# Changing a nanobody's interface with the exodeoxyribonuclease VII small subunit

The target is the exodeoxyribonuclease VII small subunit from Candidatus Saccharibacteria.

Target sequence: MSKEHKTINEQMAQLQELVGWFEGDDFEIEQALDKYAEAEKLARDIQVQLTEYKNQITVLKKRFDQTDL

Starting nanobody, numbered sequentially: QVKLEESGGGSVQTGGSLRLTCAASGRLPSSSIVGWFRQAPGKEREFVSGISLKNGATGYADSVKGRFTISRDNAKNTVDLQMNSLKPEDTAIYYCAAIPIVVIDGIRVPSMYWGQGTQVTVSS

Structure prediction before any mutation:
Amino acid sequence: MSKEHKTINEQMAQLQELVGWFEGDDFEIEQALDKYAEAEKLARDIQVQLTEYKNQITVLKKRFDQTDL
Amino acid sequence: QVKLEESGGGSVQTGGSLRLTCAASGRLPSSSIVGWFRQAPGKEREFVSGISLKNGATGYADSVKGRFTISRDNAKNTVDLQMNSLKPEDTAIYYCAAIPIVVIDGIRVPSMYWGQGTQVTVSS
């Protein structure tokens, strides 16, 4: 139930919900600033995780290539 | 890509009025929020006013309520801030900001864009 249980897919769903709020009909300007901050933080966390996976894939590819030695 | 340009800044005496205009060089999505922030010397940038391009809802900081009015012109793609009853404490660089939904790496996110700022100086 903490952030440690959230996958990239779960975080993406939360981000899409926030984006949907911006595109919906029920908002206030002060809520929009808070929602933006929440969405920015969530997008940054997703990007960090995606970068980490890309790096892991790169390391695995290098190990795979080195086994041909 | 959205570029924002502020205009209408200048110097006025206490009690005077100025009208700031923020022009967007790209089309802003209808879900965009456009607002004004200001930064006085030695202080942090603070929210002044904002408007939703979707439903026209507006918001104001308490320090400017009743004196400032935000409005939009969809045909000109501009957002204006009418500033009346100006005080020396309103002296600052005023920045236009916009929050459109953009696509980054296939992900739809709200993103904040800033103008370069325009100086407003209110003398005693």

All structures and effects on binding described here come from computation, and none has been measured.

## I101S

The starting nanobody is the first template. Its Ile101, in the CDR3 loop, rests against target Val19 and Phe22. With serine here, predicted affinity decreases, and the mutant cannot be placed reliably on the target. A small hydroxyl-bearing side chain is probably a poor cover for these two hydrophobic residues.

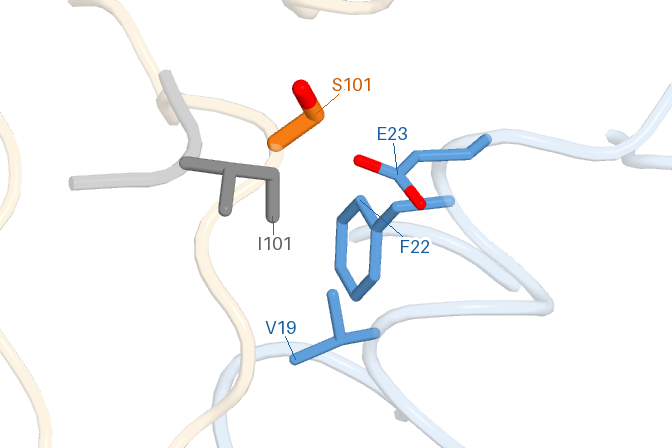
I101S laid onto the template's pose near target Val19, Phe22 and Glu23, with the old side chain gray, the new one orange and target residues blue. In every panel, a dashed line is a polar contact in that particular model; the text goes by what most predictions agree on, which may be fewer bonds.

## I107L

Ile107, also in CDR3, contacts target Met12. Changing it to leucine is predicted to be neutral, so the template stays. Leu107 keeps Met12 and reaches target Ile46, while binder Lys54 loses a hydrogen bond to the backbone of target Gly24. Either aliphatic isomer seems to suit this nonpolar patch.

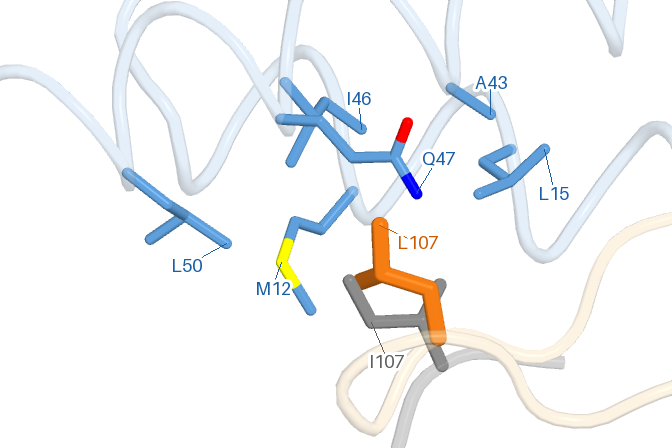
I107L with target Met12, Leu15, Ala43, Ile46, Gln47 and Leu50.

## K54Y/I101Q

Lys54 in CDR2 hydrogen-bonds to the backbone of target Glu23 and Gly24, lies against Gly24 and Asp25, and forms a salt bridge with Asp25. It becomes tyrosine, while Ile101, over target Val19 and Phe22, becomes glutamine. The mutant is inferior by the score, and its binding geometry is uncertain. A polar residue at 101 may again be the problem, but a contribution from Tyr54 cannot be excluded.

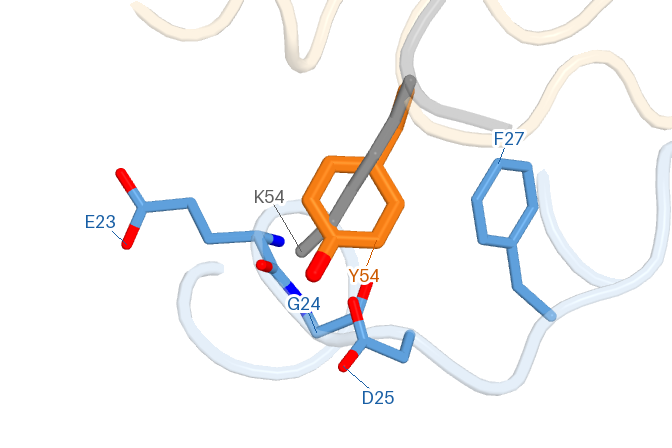
K54Y laid onto the template's pose, with target Glu23, Gly24, Asp25 and Phe27.

## I33W/R108S

Ile33 in CDR1 sits among target Phe22, Phe27, Ile29 and Ala32. Arg108 in CDR3 touches target Val19 and forms a salt bridge with Glu23. With tryptophan and serine in their places, the nanobody is predicted to bind more weakly, and no dependable arrangement of the complex emerges. Tryptophan may crowd the hydrophobic cluster, and serine cannot supply the charge pair. Either could account for the decline.

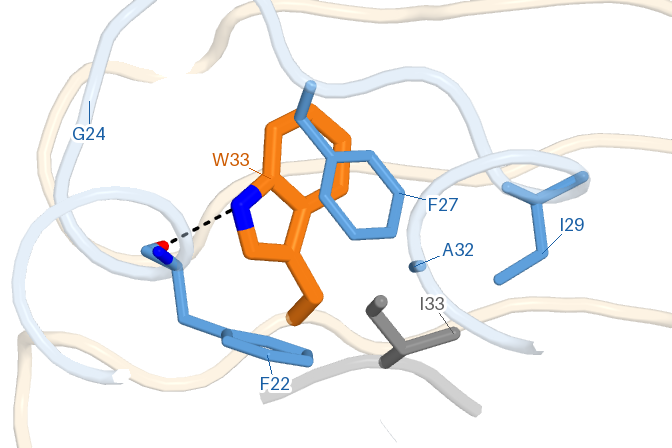
I33W with target Phe22, Gly24, Phe27, Ile29 and Ala32.

## I99Y

Ile99, near the start of CDR3, lies against target Tyr36. The predicted effect of tyrosine here is negative, and the mutant's position on the target is poorly defined. Although aromatic rings can stack, this site may lack room for a second ring or a partner for its hydroxyl.

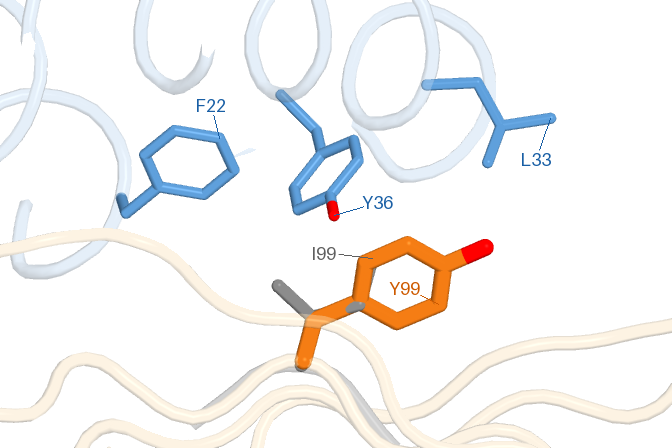
I99Y with target Phe22, Leu33 and Tyr36.

## K54N

This mutant changes only Lys54, which binds the target's Glu23 and Gly24 backbone and the Asp25 carboxylate. Asparagine leaves predicted affinity about the same and is not adopted.

Asn54 keeps just the hydrogen bond to the Glu23 backbone. Elsewhere, binder Phe47 moves from target Leu33 to Ile29 and binder Ile99 gains Phe22, while binder Ile33 and Arg108 lose Ile29 and Val19, respectively. The Asp25 salt bridge appears dispensable, perhaps because exposed ion pairs compete with water or because the shifted contacts compensate.

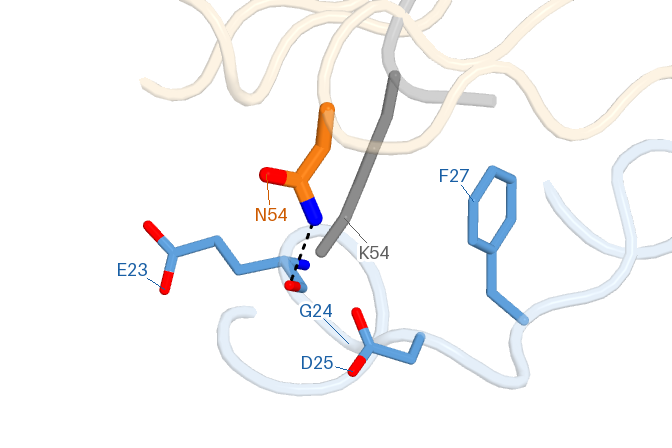
K54N with target Glu23, Gly24, Asp25 and Phe27.

## S52V/R108I

Ser52 in CDR2 touches target Phe27, and Arg108 meets target Val19 and Glu23. Changing them to valine and isoleucine is predicted to be deleterious, leaving the binding mode unresolved. Both new side chains are hydrophobic, and isoleucine cannot pair with the Glu23 carboxylate. That loss is a plausible cause, although the effect of Val52 is not tested separately.

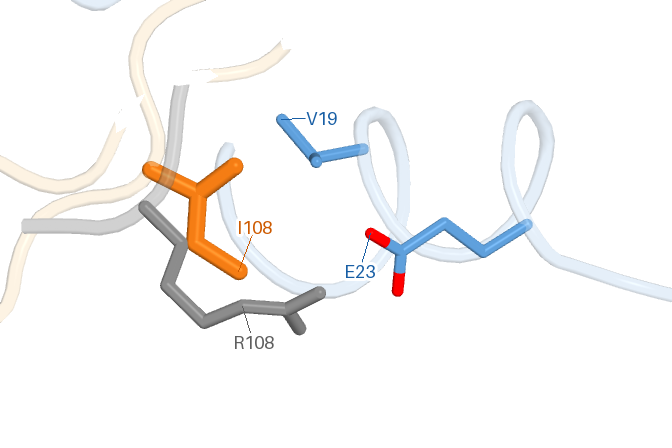
R108I with target Val19 and Glu23.

## S52R

Ser52, whose only contact is target Phe27, now becomes arginine. Predicted affinity increases, and this mutant becomes the template.

Arg52 retains Phe27, lies along target Glu23, and hydrogen-bonds to the backbone of Phe22, Glu23 and Gly24. Binder Lys54 gives up its own backbone hydrogen bonds there. Binder Phe47 shifts from target Leu33 to Ile29, while binder Met112 picks up Leu33 and Ile99 gains Phe22.

This stretch of the target is where a helix ends and a loop begins, an arrangement that typically exposes carbonyl oxygens. Arginine probably succeeds because it can reach them and donate hydrogen bonds in several directions, which serine is too short to do.

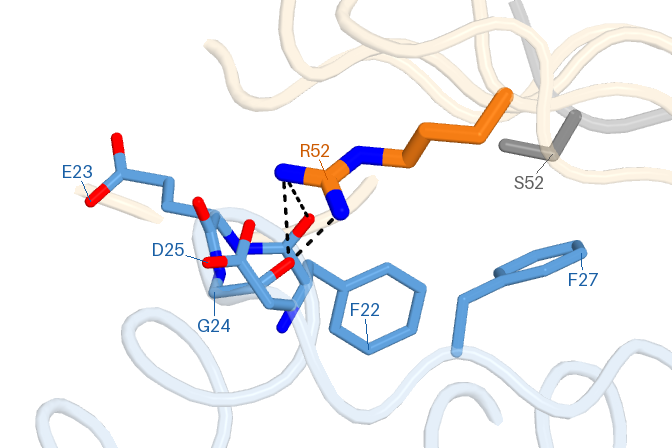
S52R with target Phe22, Glu23, Gly24, Asp25 and Phe27.

## V109Q

In the new template, Val109 of CDR3 contacts target Leu15 and Ala43. The glutamine mutant is predicted to bind more tightly, so V109Q is carried forward alongside S52R. Gln109 touches the same two residues, and the contacts alone do not explain the gain. One possibility is that its flexible methylene groups fit between the target helices better than branched valine, leaving the amide accessible to water.

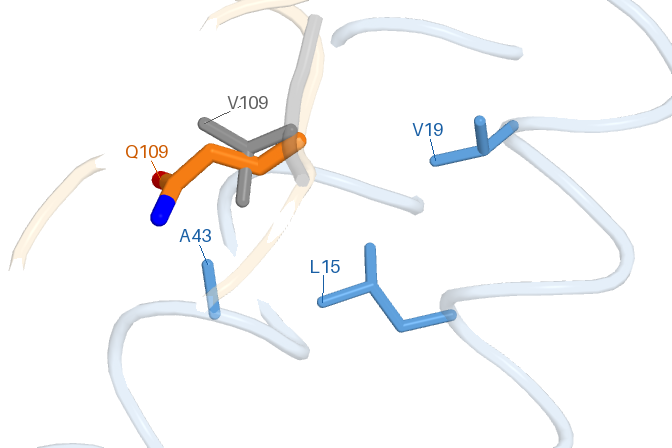
V109Q with target Leu15, Val19 and Ala43.

## Q109W

Gln109, lying against target Leu15 and Ala43, is changed to tryptophan. Predicted affinity decreases sharply, and the model yields no trustworthy complex. The rigid indole is probably too large for the space, despite its hydrophobic neighbours.

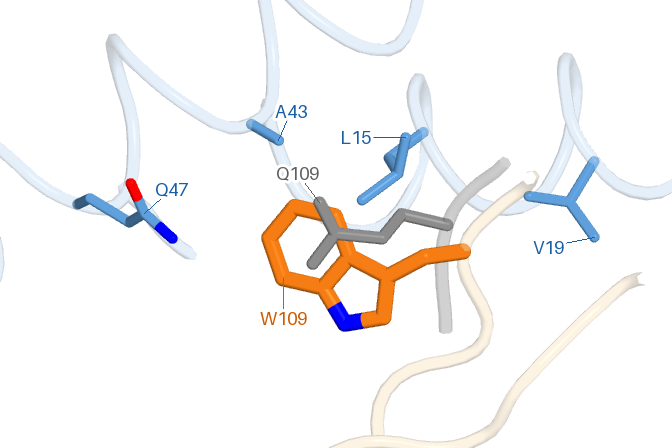
Q109W with target Leu15, Val19, Ala43 and Gln47.

## G50T

Gly50 in CDR2 only grazes target Ile29. Threonine at this position is about level with the template by the score and is not kept. Thr50 does make firmer contact with Ile29, so there seems to be room for a small side chain, but filling it brings no clear predicted benefit.

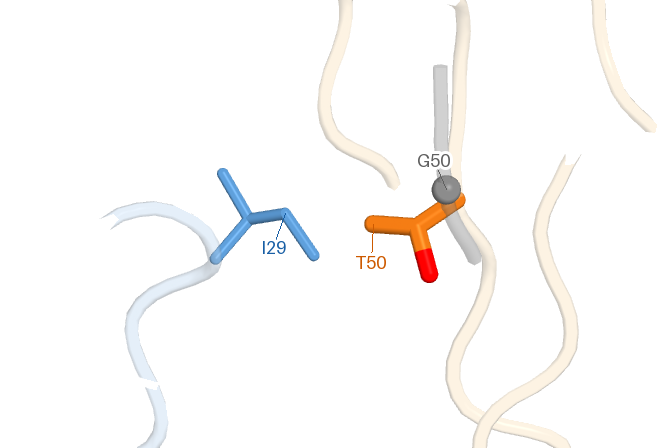
G50T with target Ile29.

## I101E

In the current template, Ile101 contacts target Val19, Phe22 and Glu23. The predicted effect of glutamate is strongly negative, and the mutant has no well-defined placement. A carboxylate here would be costly to bury against Val19 and Phe22 and could also repel Glu23. This would fit the serine result, with charge adding to the penalty for losing hydrophobic bulk.

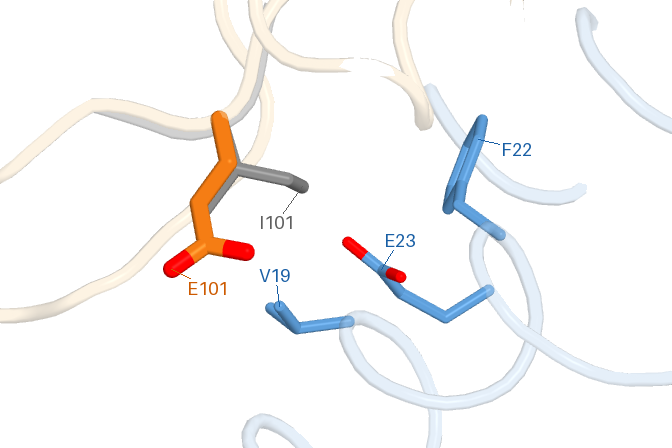
I101E with target Val19, Phe22 and Glu23.

## D105Q/Q109I

Asp105 in CDR3, in marginal contact with target Gln47, becomes glutamine. Gln109, against target Leu15 and Ala43, becomes isoleucine. Together the changes are predicted to be highly deleterious.

Both new residues keep their predecessors' contacts, but the backbone of binder Arg108 loses a hydrogen bond that it makes to target Gln16 in the template. Isoleucine branches close to the backbone, like the original valine, and may seat the loop less well than glutamine. A role for D105Q remains possible.

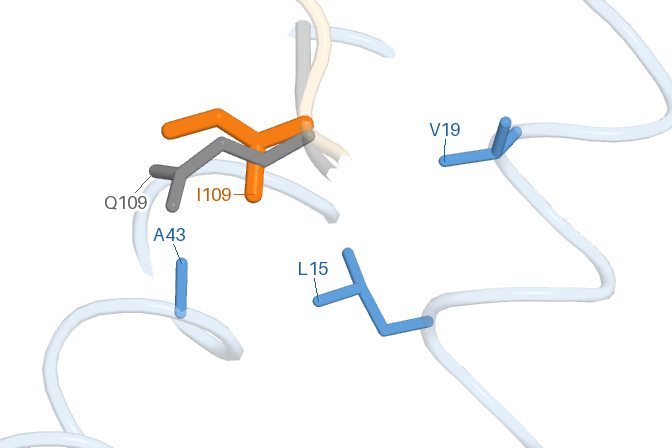
Q109I with target Leu15, Val19 and Ala43.

## I104A

Ile104 in CDR3 just brushes target Gln47. Shortening it to alanine has a neutral predicted effect, and the template is retained. Ala104 has no persistent contact with the target, while neighbouring binder Asp105 settles against Gln47. The isoleucine side chain appears to contribute little to this interface.

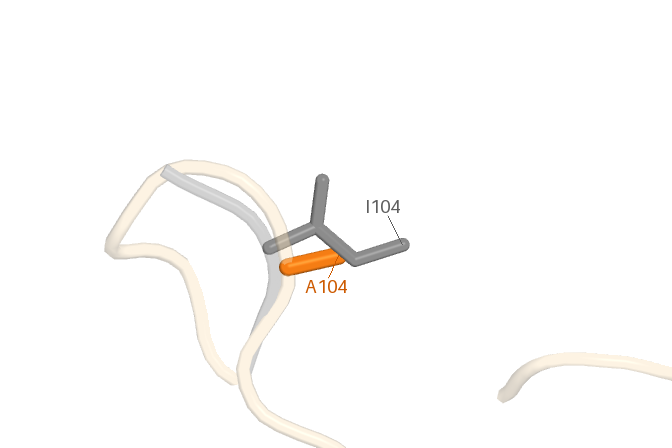
I104A, with no target residue close enough to be drawn.

## R52E/R108F

Arg52 hydrogen-bonds to the backbone of target Phe22, Glu23 and Gly24 and touches Phe27. Arg108 forms a salt bridge with target Glu23 and a hydrogen bond from its backbone to Gln16. The mutant carrying glutamate and phenylalanine at these positions is predicted to bind far more weakly, with no reliable orientation.

Glutamate cannot donate hydrogen bonds to carbonyls, and phenylalanine cannot form the salt bridge. Losing both positive charges and adding a negative one beside an acidic surface is the likely cause, though each change's share is unknown.

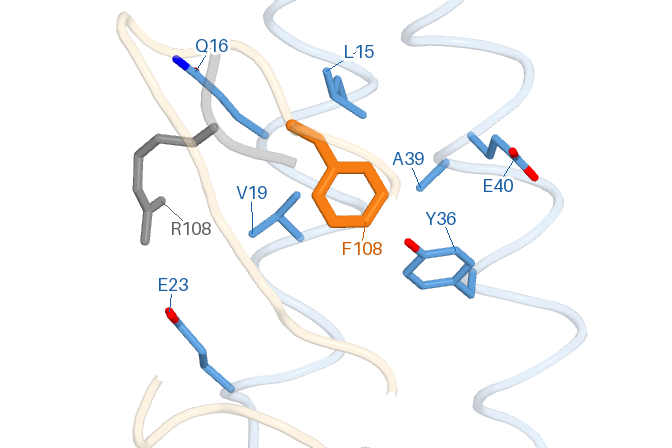
R108F with target Leu15, Gln16, Val19, Glu23, Tyr36, Ala39 and Glu40.

## G59S/I101P

Gly59 in CDR2, which skims target Ile29 and Glu30, becomes serine. Ile101, against target Val19, Phe22 and Glu23, becomes proline. The mutant is markedly inferior by the score.

Pro101 loses Val19 and Phe22 and keeps only a faint contact with Glu23. Ser59 meets target Phe27, binder Arg52 gains a hydrogen bond to the target Asp26 backbone, and binder Ile107 reaches Ile46. These additions do not compensate. Uncovering the hydrophobic patch is a likely reason, given the other mutants at 101, although the two changes are not separated.

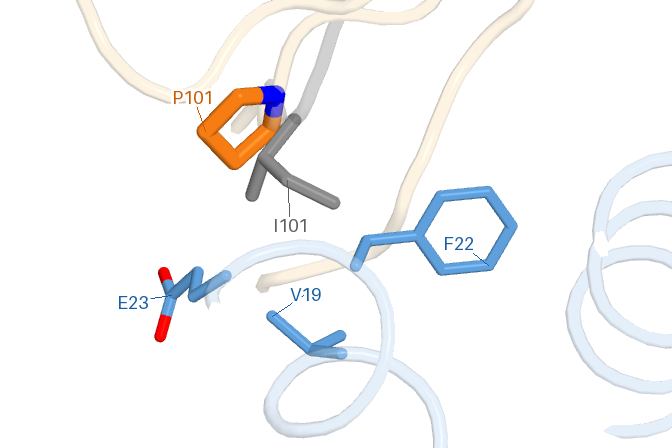
I101P with target Val19, Phe22 and Glu23.

## Q109A

Gln109, which spans target Leu15 and Ala43, is trimmed to alanine. Predicted affinity decreases. Ala109 keeps Leu15 but no longer reaches Ala43, and binder Arg108 loses its backbone hydrogen bond to target Gln16. Contact with target Phe27 also passes from binder Arg52 to Ala57. Taken with the valine, isoleucine and tryptophan results, this suggests that position 109 needs enough length without branching near the backbone or great bulk.

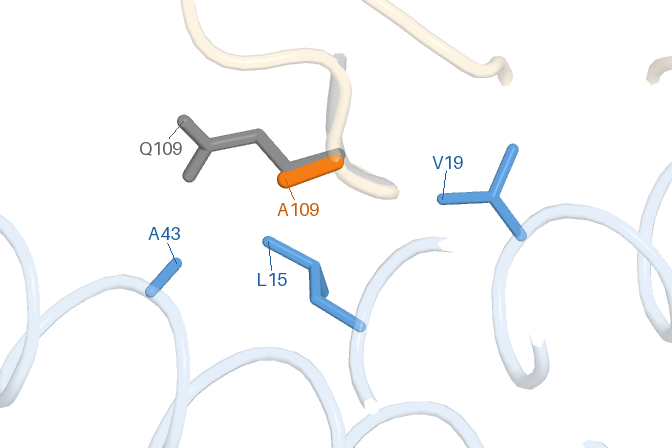
Q109A with target Leu15, Val19 and Ala43.

## I33V/A57I

Ile33, now touching target Phe22, Phe27 and Ile29, becomes valine. Ala57 in CDR2, which has no lasting contact with the target, becomes isoleucine. The pair is predicted to be beneficial, and both changes enter the template.

Val33 keeps only Phe27, and Ile57 lightly touches target Ile29, so added contact does not explain the gain. Redistributing hydrophobic bulk between the two loops may improve the fit, but neither change can be credited alone.

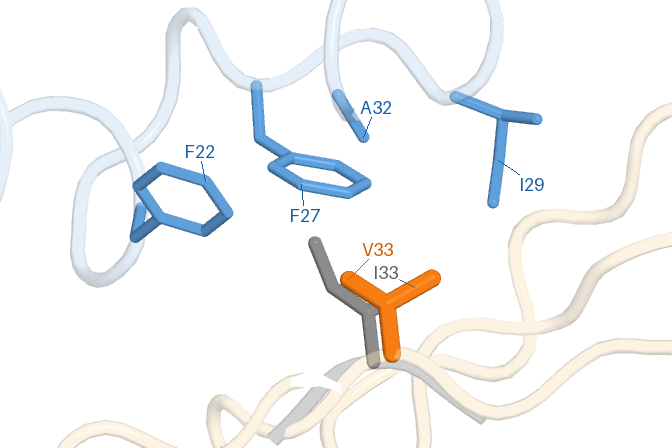
I33V with target Phe22, Phe27, Ile29 and Ala32.

## The resulting nanobody

The best design carries I33V/S52R/A57I/V109Q. It is far superior to the starting nanobody by the score, and its interface is modelled with confidence.

Final sequence: QVKLEESGGGSVQTGGSLRLTCAASGRLPSSSVVGWFRQAPGKEREFVSGIRLKNGITGYADSVKGRFTISRDNAKNTVDLQMNSLKPEDTAIYYCAAIPIVVIDGIRQPSMYWGQGTQVTVSS

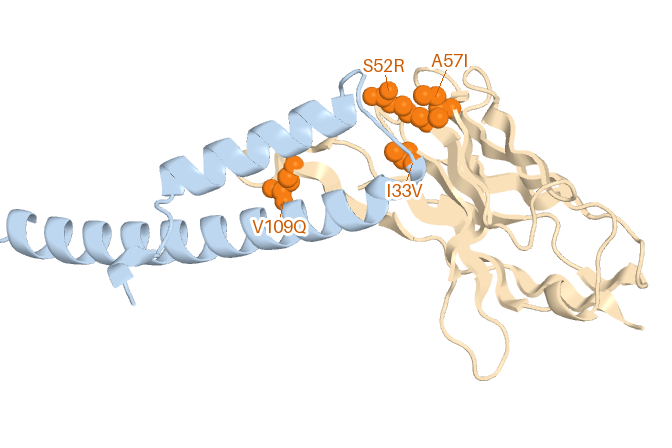
The whole final complex, with the target pale blue, the binder pale orange and side chains that differ from the start as orange spheres.

## What this target wants from a binder

The predictions favor a close-fitting hydrophobic CDR3 on the target's helices. Binder Ile101 covers Val19 and Phe22, Ile99 meets Phe22 and Tyr36, and Pro110 contacts Phe22, Tyr36 and Ala39. Binder Met112 adds to the Tyr36 contact, and either isoleucine or leucine serves at 107 against target Met12. At 109, between target Leu15 and Ala43, slender glutamine is the best residue tried. Valine at 33 beside target Phe27 is favored in combination with isoleucine at 57.

Around target residues 22 to 24, the predictions favor hydrogen-bond donors and positive charge. Binder Arg52 engages the backbone of Phe22 and Gly24, and Arg108 pairs with Glu23. Every mutant lacking Arg108 is predicted to bind more weakly, although each also carries another change. Binder positions 50, 54 and 104 tolerate threonine, asparagine and alanine, respectively.

The predictions argue against polar or acidic residues at 101, tyrosine at 99, and either tryptophan or alanine at 109. Paired changes also cast doubt on proline at 101, tryptophan at 33, glutamate at 52 and isoleucine at 109. Extra contacts at the margins bring little predicted benefit, and the designs that score best keep the hydrophobic centre covered while supplying donors to the target's exposed backbone.